Client: The target is the PucR C-terminal helix-turn-helix domain-containing protein from Streptomyces griseoruber.

Its sequence is: MALLTVDSSDALSFMHDELGGLGGSGETPSVLRETLRAYLGCNCRPQDTARTLFVAKNTVIYRVKRAEELLGHDIRARQLELGVALRLAAVIGPDAGSASPAR

The starting minibinder is: NNSKKKKKEFRKEILSFLPEIEEFAEKLKKYLAKSKKKDEKKLEKYEKIFNKAIKVLIKLVKGLAKGRAGEMSGEDVKIAEELRKAQKELN

Computed backbone of the complex, before any changes:
Amino acid sequence: MALLTVDSSDALSFMHDELGGLGGSGETPSVLRETLRAYLGCNCRPQDTARTLFVAKNTVIYRVKRAEELLGHDIRARQLELGVALRLAAVIGPDAGSASPAR
Amino acid sequence: NNSKKKKKEFRKEILSFLPEIEEFAEKLKKYLAKSKKKDEKKLEKYEKIFNKAIKVLIKLVKGLAKGRAGEMSGEDVKIAEELRKAQKELN
Repeated sequence: MALLTVDSSDALSFMHDELGGLGGSGETPSVLRETLRAYLGCNCRPQDTARTLFVAKNTVIYRVKRAEELLGHDIRARQLELGVALRLAAVIGPDAGSASPAR
Repeated sequence: NNSKKKKKEFRKEILSFLPEIEEFAEKLKKYLAKSKKKDEKKLEKYEKIFNKAIKVLIKLVKGLAKGRAGEMSGEDVKIAEELRKAQKELN
């Protein structure tokens, strides 16, 4: 998959600030971001989210709790910002601009 | 009141603009994946439009987060129009 280059320092810092620990590049943060993206898109309804992701409802509940732990706050407190940051991370990658771009 | 109504409209603008950016990004990624060399000027053009659109989006989100009933400036509207035109070119 080709990668898009983002050069807006404001956009990159916004994304990194909102994601916090969810911005990691490992498998676990990636799964949590996917789950939280779907959760916010389903009006924070675990059953609808589970259906969308093809996982058990309790898996969604667990992942949302883990995501909140990494964020350090309730997801509803910054629902719009978080939703935008999660979707931006899906488009450009959660670690865009965190290290010098390689050529 | 008036401020609350304007914030609802502003949130709606953000929520309608974000999918356009996402769709454009997907089309641009597909274009890059199929693109051979010698399309650098087109790629540069589309990446510039993409980055301008993201900048507009983040400005709008930050404004709303500060409790402002903001609106797109004339320049922001032009950037949104550039994005839509570029998306049609990528079809």

Consultant: All structures and binding outcomes here come from modeled complexes, so they are predictions, not measurements.

Client: What do Val61Thr and Leu64Tyr do to the binder?

Consultant: The pair is predicted to be helpful. On binder helix 2, Thr61 still meets target Phe14, Glu81 and Val84, and Tyr64 still covers target Leu80, which binder Leu15 now also reaches. Threonine's hydroxyl may suit that partly polar site, but neither edit can be credited alone. This becomes the working design.

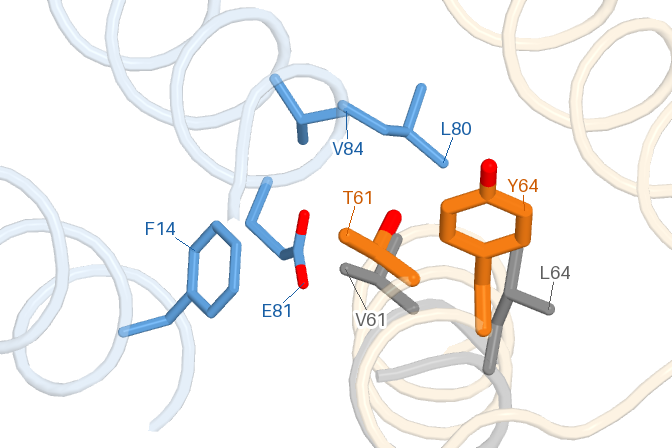
Val61Thr and Leu64Tyr beside target Phe14, Leu80, Glu81 and Val84, with old side chains gray, new ones orange and target residues blue. These views use one predicted model apiece and draw its polar contacts as dashes; the text goes by what most predictions agree on, which may be fewer bonds.

Client: What about Arg11Ile with Leu57Ser?

Consultant: They are predicted to be very harmful. On binder helix 1, position 11 loses target Leu80. Leu57 nestles against target Val84 and Leu88, whereas serine only grazes Val84, probably leaving a hydrophobic patch poorly covered.

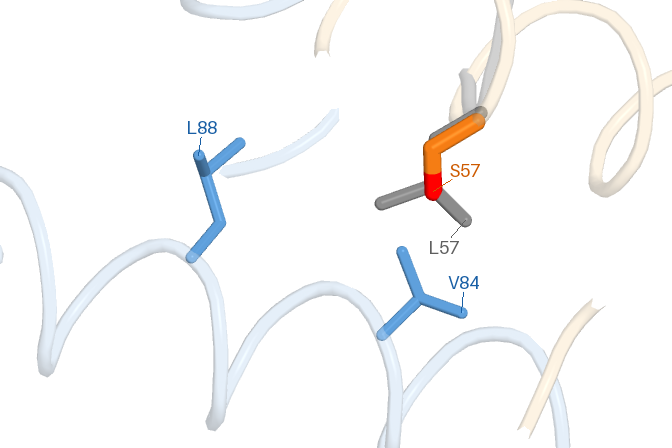
Leu57Ser with target Val84 and Leu88.

Client: And Phe50Leu with Ala65Ser?

Consultant: These are predicted to be harmless, though no improvement. Leu50 gives up the ring's contacts with target Leu3, Val91 and Ile92, while Ser65 adds a hydrogen bond to target Glu81. A loss and a gain may cancel.

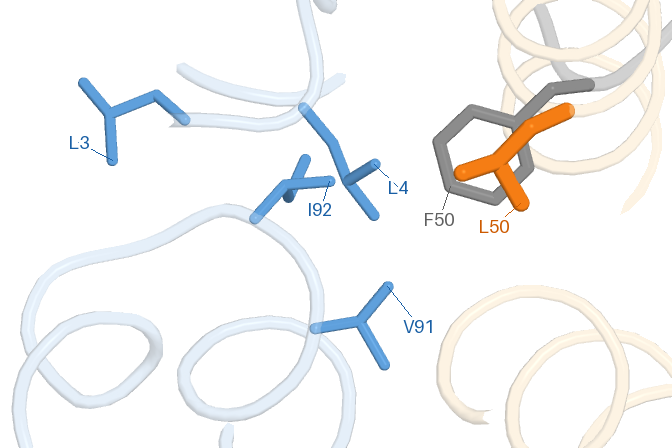
Phe50Leu amid target Leu3, Leu4, Val91 and Ile92.

Client: Suppose the binder takes Arg11Phe and Pro19Tyr?

Consultant: The predicted effect is neutral. Phe11 rests on target Leu80 as arginine does, and Tyr19, like proline, only brushes target Arg87. Neither ring finds a new partner.

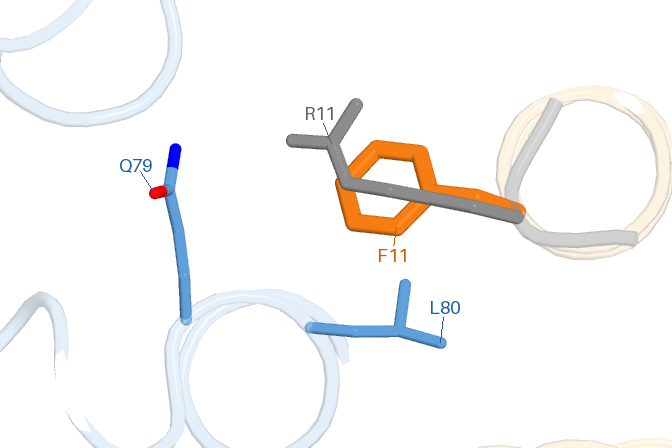
Arg11Phe near target Gln79 and Leu80.

Client: How do Glu22Asp and Asn51Arg fare?

Consultant: Together they are predicted to be harmful. Asp22 keeps the salt bridge to target Arg87 but no longer touches Val91, perhaps because it is shorter. Arg51 stays marginal, skimming target Asp7.

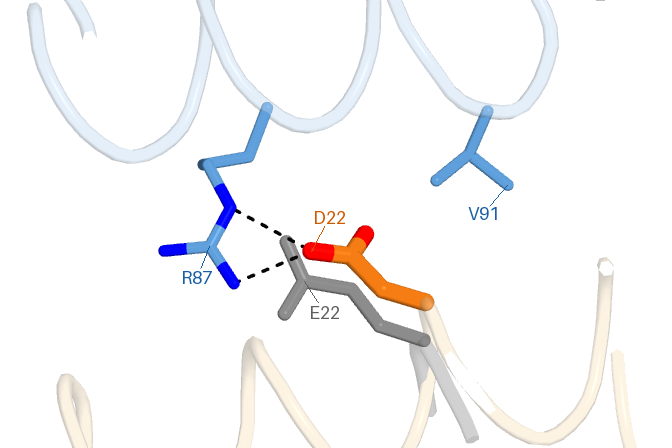
Glu22Asp with target Arg87 and Val91.

Client: What happens with Arg11Met and Leu15Phe?

Consultant: That variant is predicted to be harmful. Both positions still contact target Leu80, so the cause is unclear. Binder Leu57 loses target Leu88, which may mean the bulkier Phe15 shifts how the helices sit.

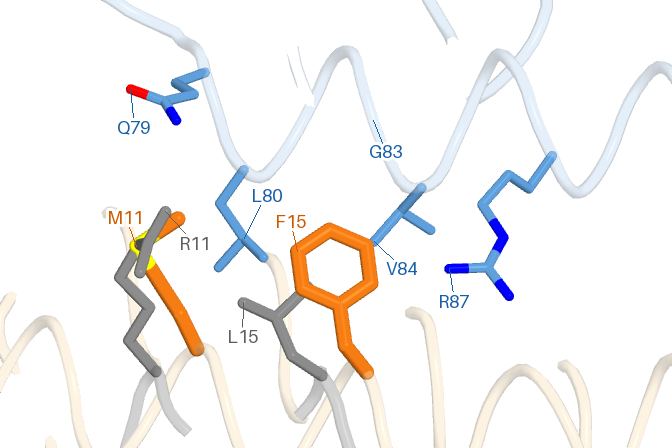
Leu15Phe and Arg11Met by target Gln79, Leu80, Gly83, Val84 and Arg87.

Client: And Leu28Ile plus Asn51Met?

Consultant: The prediction is that they are harmless. Ile28 retains leucine's contact with target Leu3. Met51 settles against target Ser8, which asparagine hardly reaches, but without evident benefit.

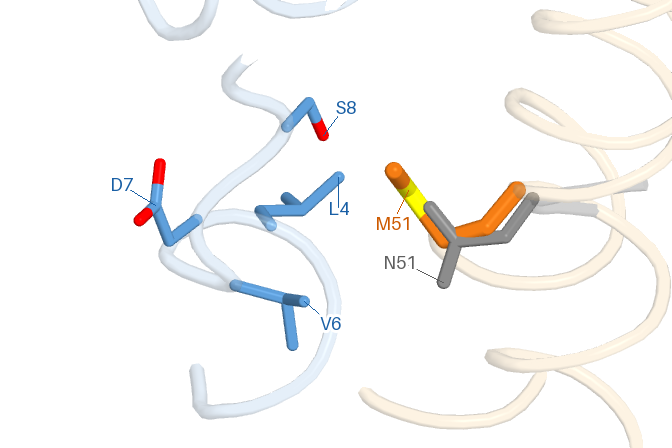
Asn51Met alongside target Leu4, Val6, Asp7 and Ser8.

Client: What do Leu57Phe and Ile58Met bring?

Consultant: They are predicted to be strongly harmful. Both binder positions lose target Leu88. Phe57 keeps Val84, while Met58 keeps Ala11 and Phe14 and extends to Asp10. This part of the target seems to fit compact, branched side chains better.

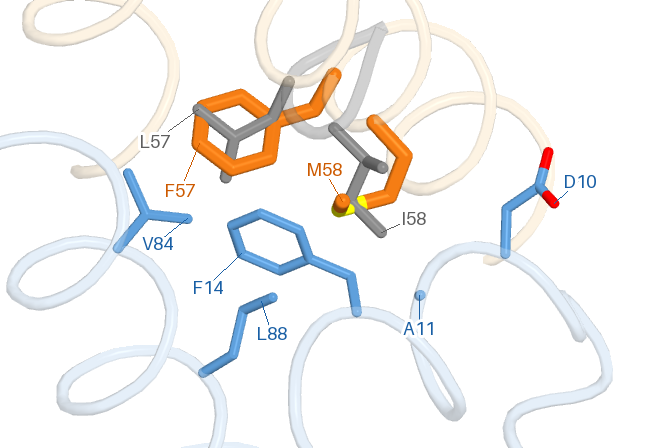
Ile58Met and Leu57Phe facing target Asp10, Ala11, Phe14, Val84 and Leu88.

Client: How about Leu18Trp with Ile58Tyr?

Consultant: This pair is predicted to be very harmful. Trp18 keeps target Arg87 but loses Val84, and Tyr58 trades target Leu88 for Asp10. The rings are probably too large to settle where leucine and isoleucine fit.

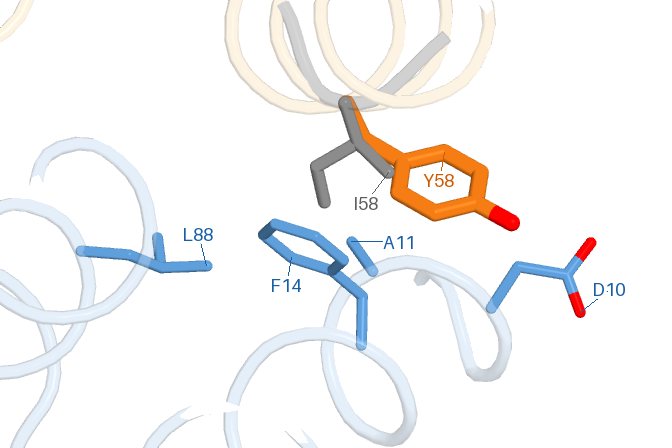
Ile58Tyr with target Asp10, Ala11, Phe14 and Leu88.

Client: What of Arg11Ala, Pro19Asp, Ile58Val and Gln87Thr together?

Consultant: The combination is predicted to be helpful, and becomes the working design. Asp19 forms a salt bridge with target Arg87, joining binder Glu22. Binder Ala11 still touches target Leu80. Val58 keeps target Ala11 and Phe14 but releases Leu88, which binder Ile54 picks up. Position 87, on binder helix 3, has no lasting contact before or after. The added charge pairing is a plausible cause, though no variant isolates it.

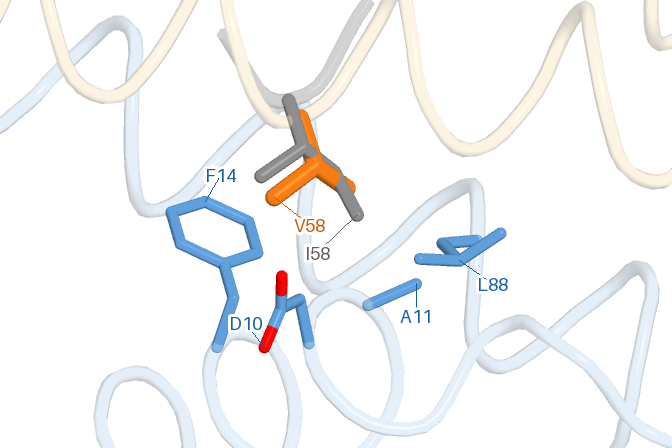
Ile58Val near target Asp10, Ala11, Phe14 and Leu88.

Client: And Glu22Arg, Glu47Asp, Lys55Arg and Ala65Leu?

Consultant: They are predicted to be severely harmful. The complex cannot be modeled reliably, so the new contacts are unknown. Arg22 would put a positive charge where glutamate pairs with target Arg87, and Leu65 might crowd target Glu81. Binder positions 47 and 55 have little contact to lose.

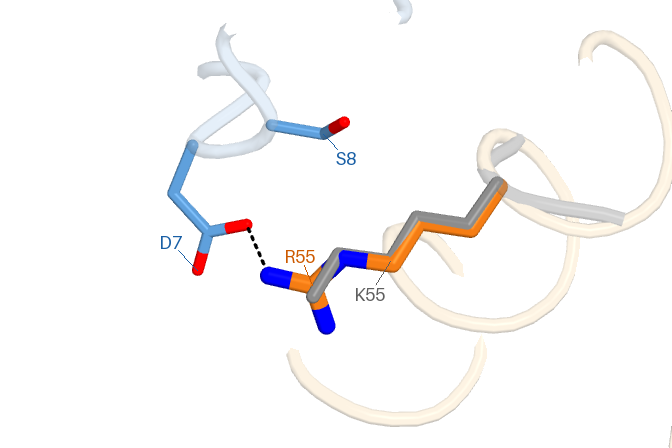
Lys55Arg with target Asp7 and Ser8.

Client: What comes of Asn51Arg, Lys55Ala, Val58Ile and Lys62Arg?

Consultant: Overall these are predicted to be harmless, with no net gain. Arg51 leans on target Val6, Ala55 loses faint contacts, and Ile58 regains target Leu88. Arg62 keeps target Phe14 and adds a salt bridge to Asp10. Since Arg51 is tolerated here, Glu22Asp looks the likelier cause of their earlier joint setback.

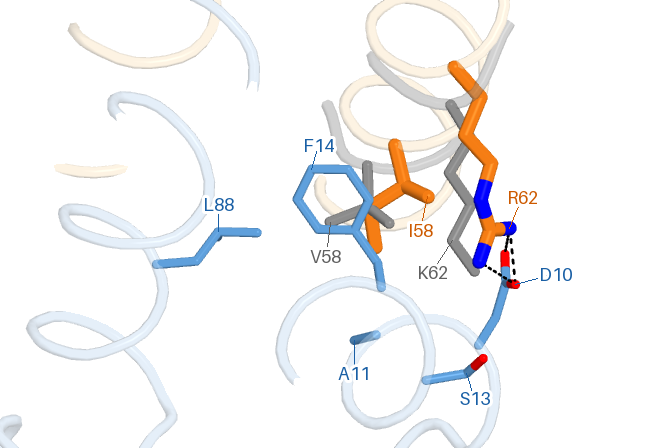
Val58Ile and Lys62Arg by target Asp10, Ala11, Ser13, Phe14 and Leu88.

Client: How do Leu18Tyr, Asp19Tyr, Lys55Ile and Lys62Trp compare?

Consultant: They are predicted to be very harmful. Tyr18 loses target Val84, as tryptophan does, and Tyr19 gives up the salt bridge to Arg87. Binder Ala11 and Leu15 also leave target Leu80. Ile55 reaching target Ser8 and Trp62 reaching Asp10 apparently cannot offset this loosening of helix 1.

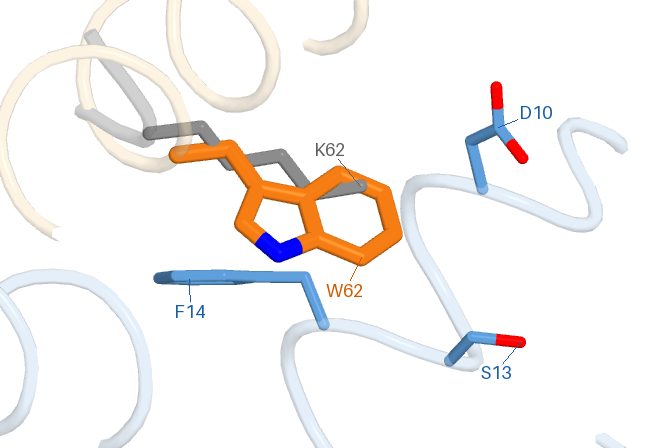
Lys62Trp with target Asp10, Ser13 and Phe14.

Client: And Glu47Lys with Ala65Ser?

Consultant: The variant is predicted to make little difference. Lys47 just skims target Leu3, where glutamate has no stable contact. Ser65 again hydrogen-bonds to target Glu81, perhaps only replacing a bond to water.

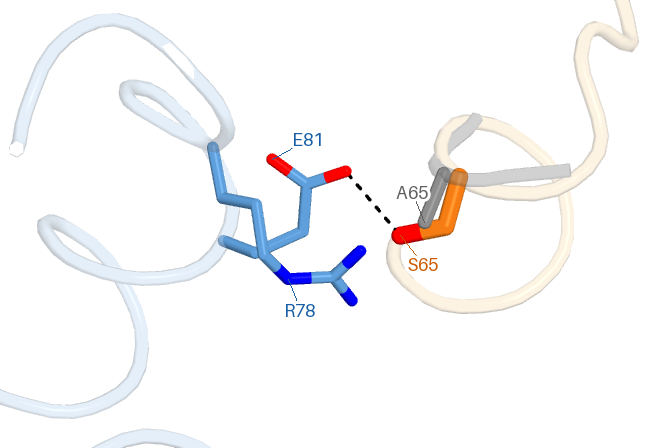
Ala65Ser near target Arg78 and Glu81.

Client: What about Thr61Trp and Ala65Arg?

Consultant: These are predicted to be highly harmful. Trp61 adds target Leu80 to threonine's contacts, while binder Ala11 and Ile14 lose it, suggesting that the ring wedges helix 1 away. Arg65 exchanges contact with target Glu81 for a salt bridge to Glu18, but approaches target Arg78, which probably repels it.

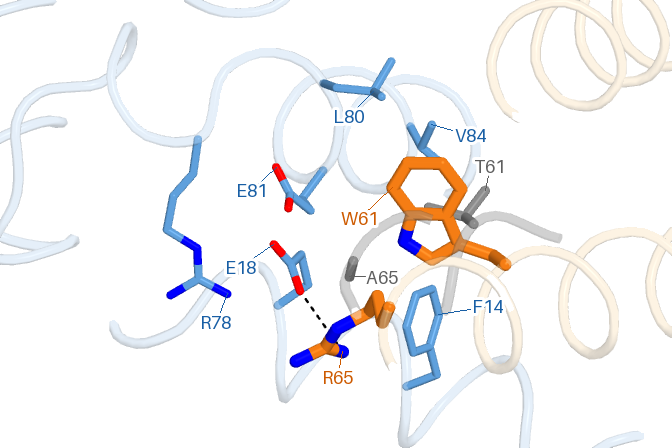
Thr61Trp and Ala65Arg among target Phe14, Glu18, Arg78, Leu80, Glu81 and Val84.

Client: And Asn51Met with Tyr64Trp?

Consultant: They are predicted to be harmless, without improving anything. Met51 firms up asparagine's glancing contacts, touching target Leu4 and Asp7. Trp64 covers target Leu80 as tyrosine does, so either ring seems to fit.

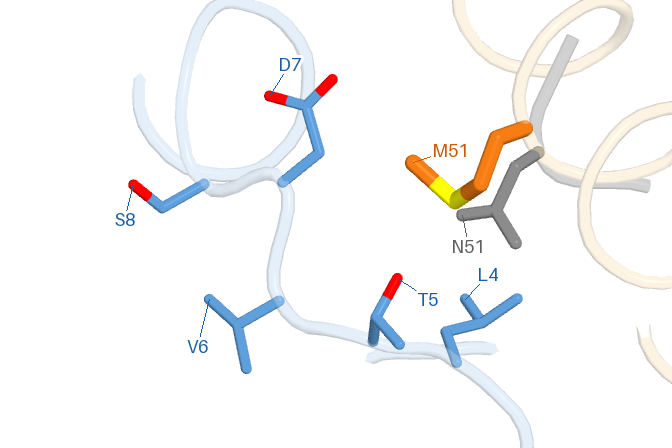
Asn51Met beside target Leu4, Thr5, Val6, Asp7 and Ser8.

Client: Which design comes out best?

Consultant: The working design carrying Arg11Ala, Pro19Asp, Ile58Val, Val61Thr, Leu64Tyr and Gln87Thr. It is predicted to bind better than the start, and its interface is modeled with confidence.

Its sequence is: NNSKKKKKEFAKEILSFLDEIEEFAEKLKKYLAKSKKKDEKKLEKYEKIFNKAIKVLVKLTKGYAKGRAGEMSGEDVKIAEELRKATKELN

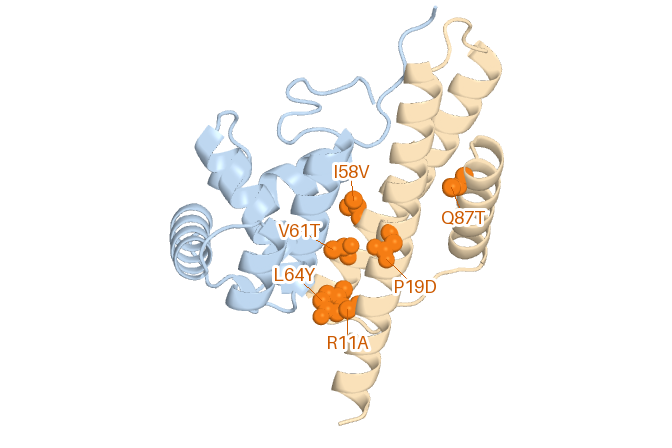
The final complex, with the target pale blue, the binder pale orange and side chains that differ from the start as orange spheres.

Client: So what does this target want from a binder?

Consultant: The predictions favor two helices covering target Phe14, Leu80, Val84 and Leu88 with closely fitting side chains, though edits come in groups and individual roles are inferred. On the binder, that means leucine at 18 and 57 against target Val84, Ile54 against Leu88, and valine or isoleucine at 58 against Ala11 and Phe14. Binder 61 suits something compact like threonine, and 65 alanine or serine, beside target Glu81. Target Leu80 is enclosed by binder Ala11, Ile14, Leu15 and an aromatic at 64.

They also favor acids facing target Arg87, with aspartate at binder 19 and glutamate at 22, and lysine or arginine at 62 over target Phe14. Binder positions 47, 51 and 55 look more forgiving.

Avoid large rings at binder 15, 18, 57, 58 and 61, serine at 57, methionine at 58, bulk at 65, and positive charge facing target Arg78 or Arg87. An extra contact seems worth little if it displaces the packing already there.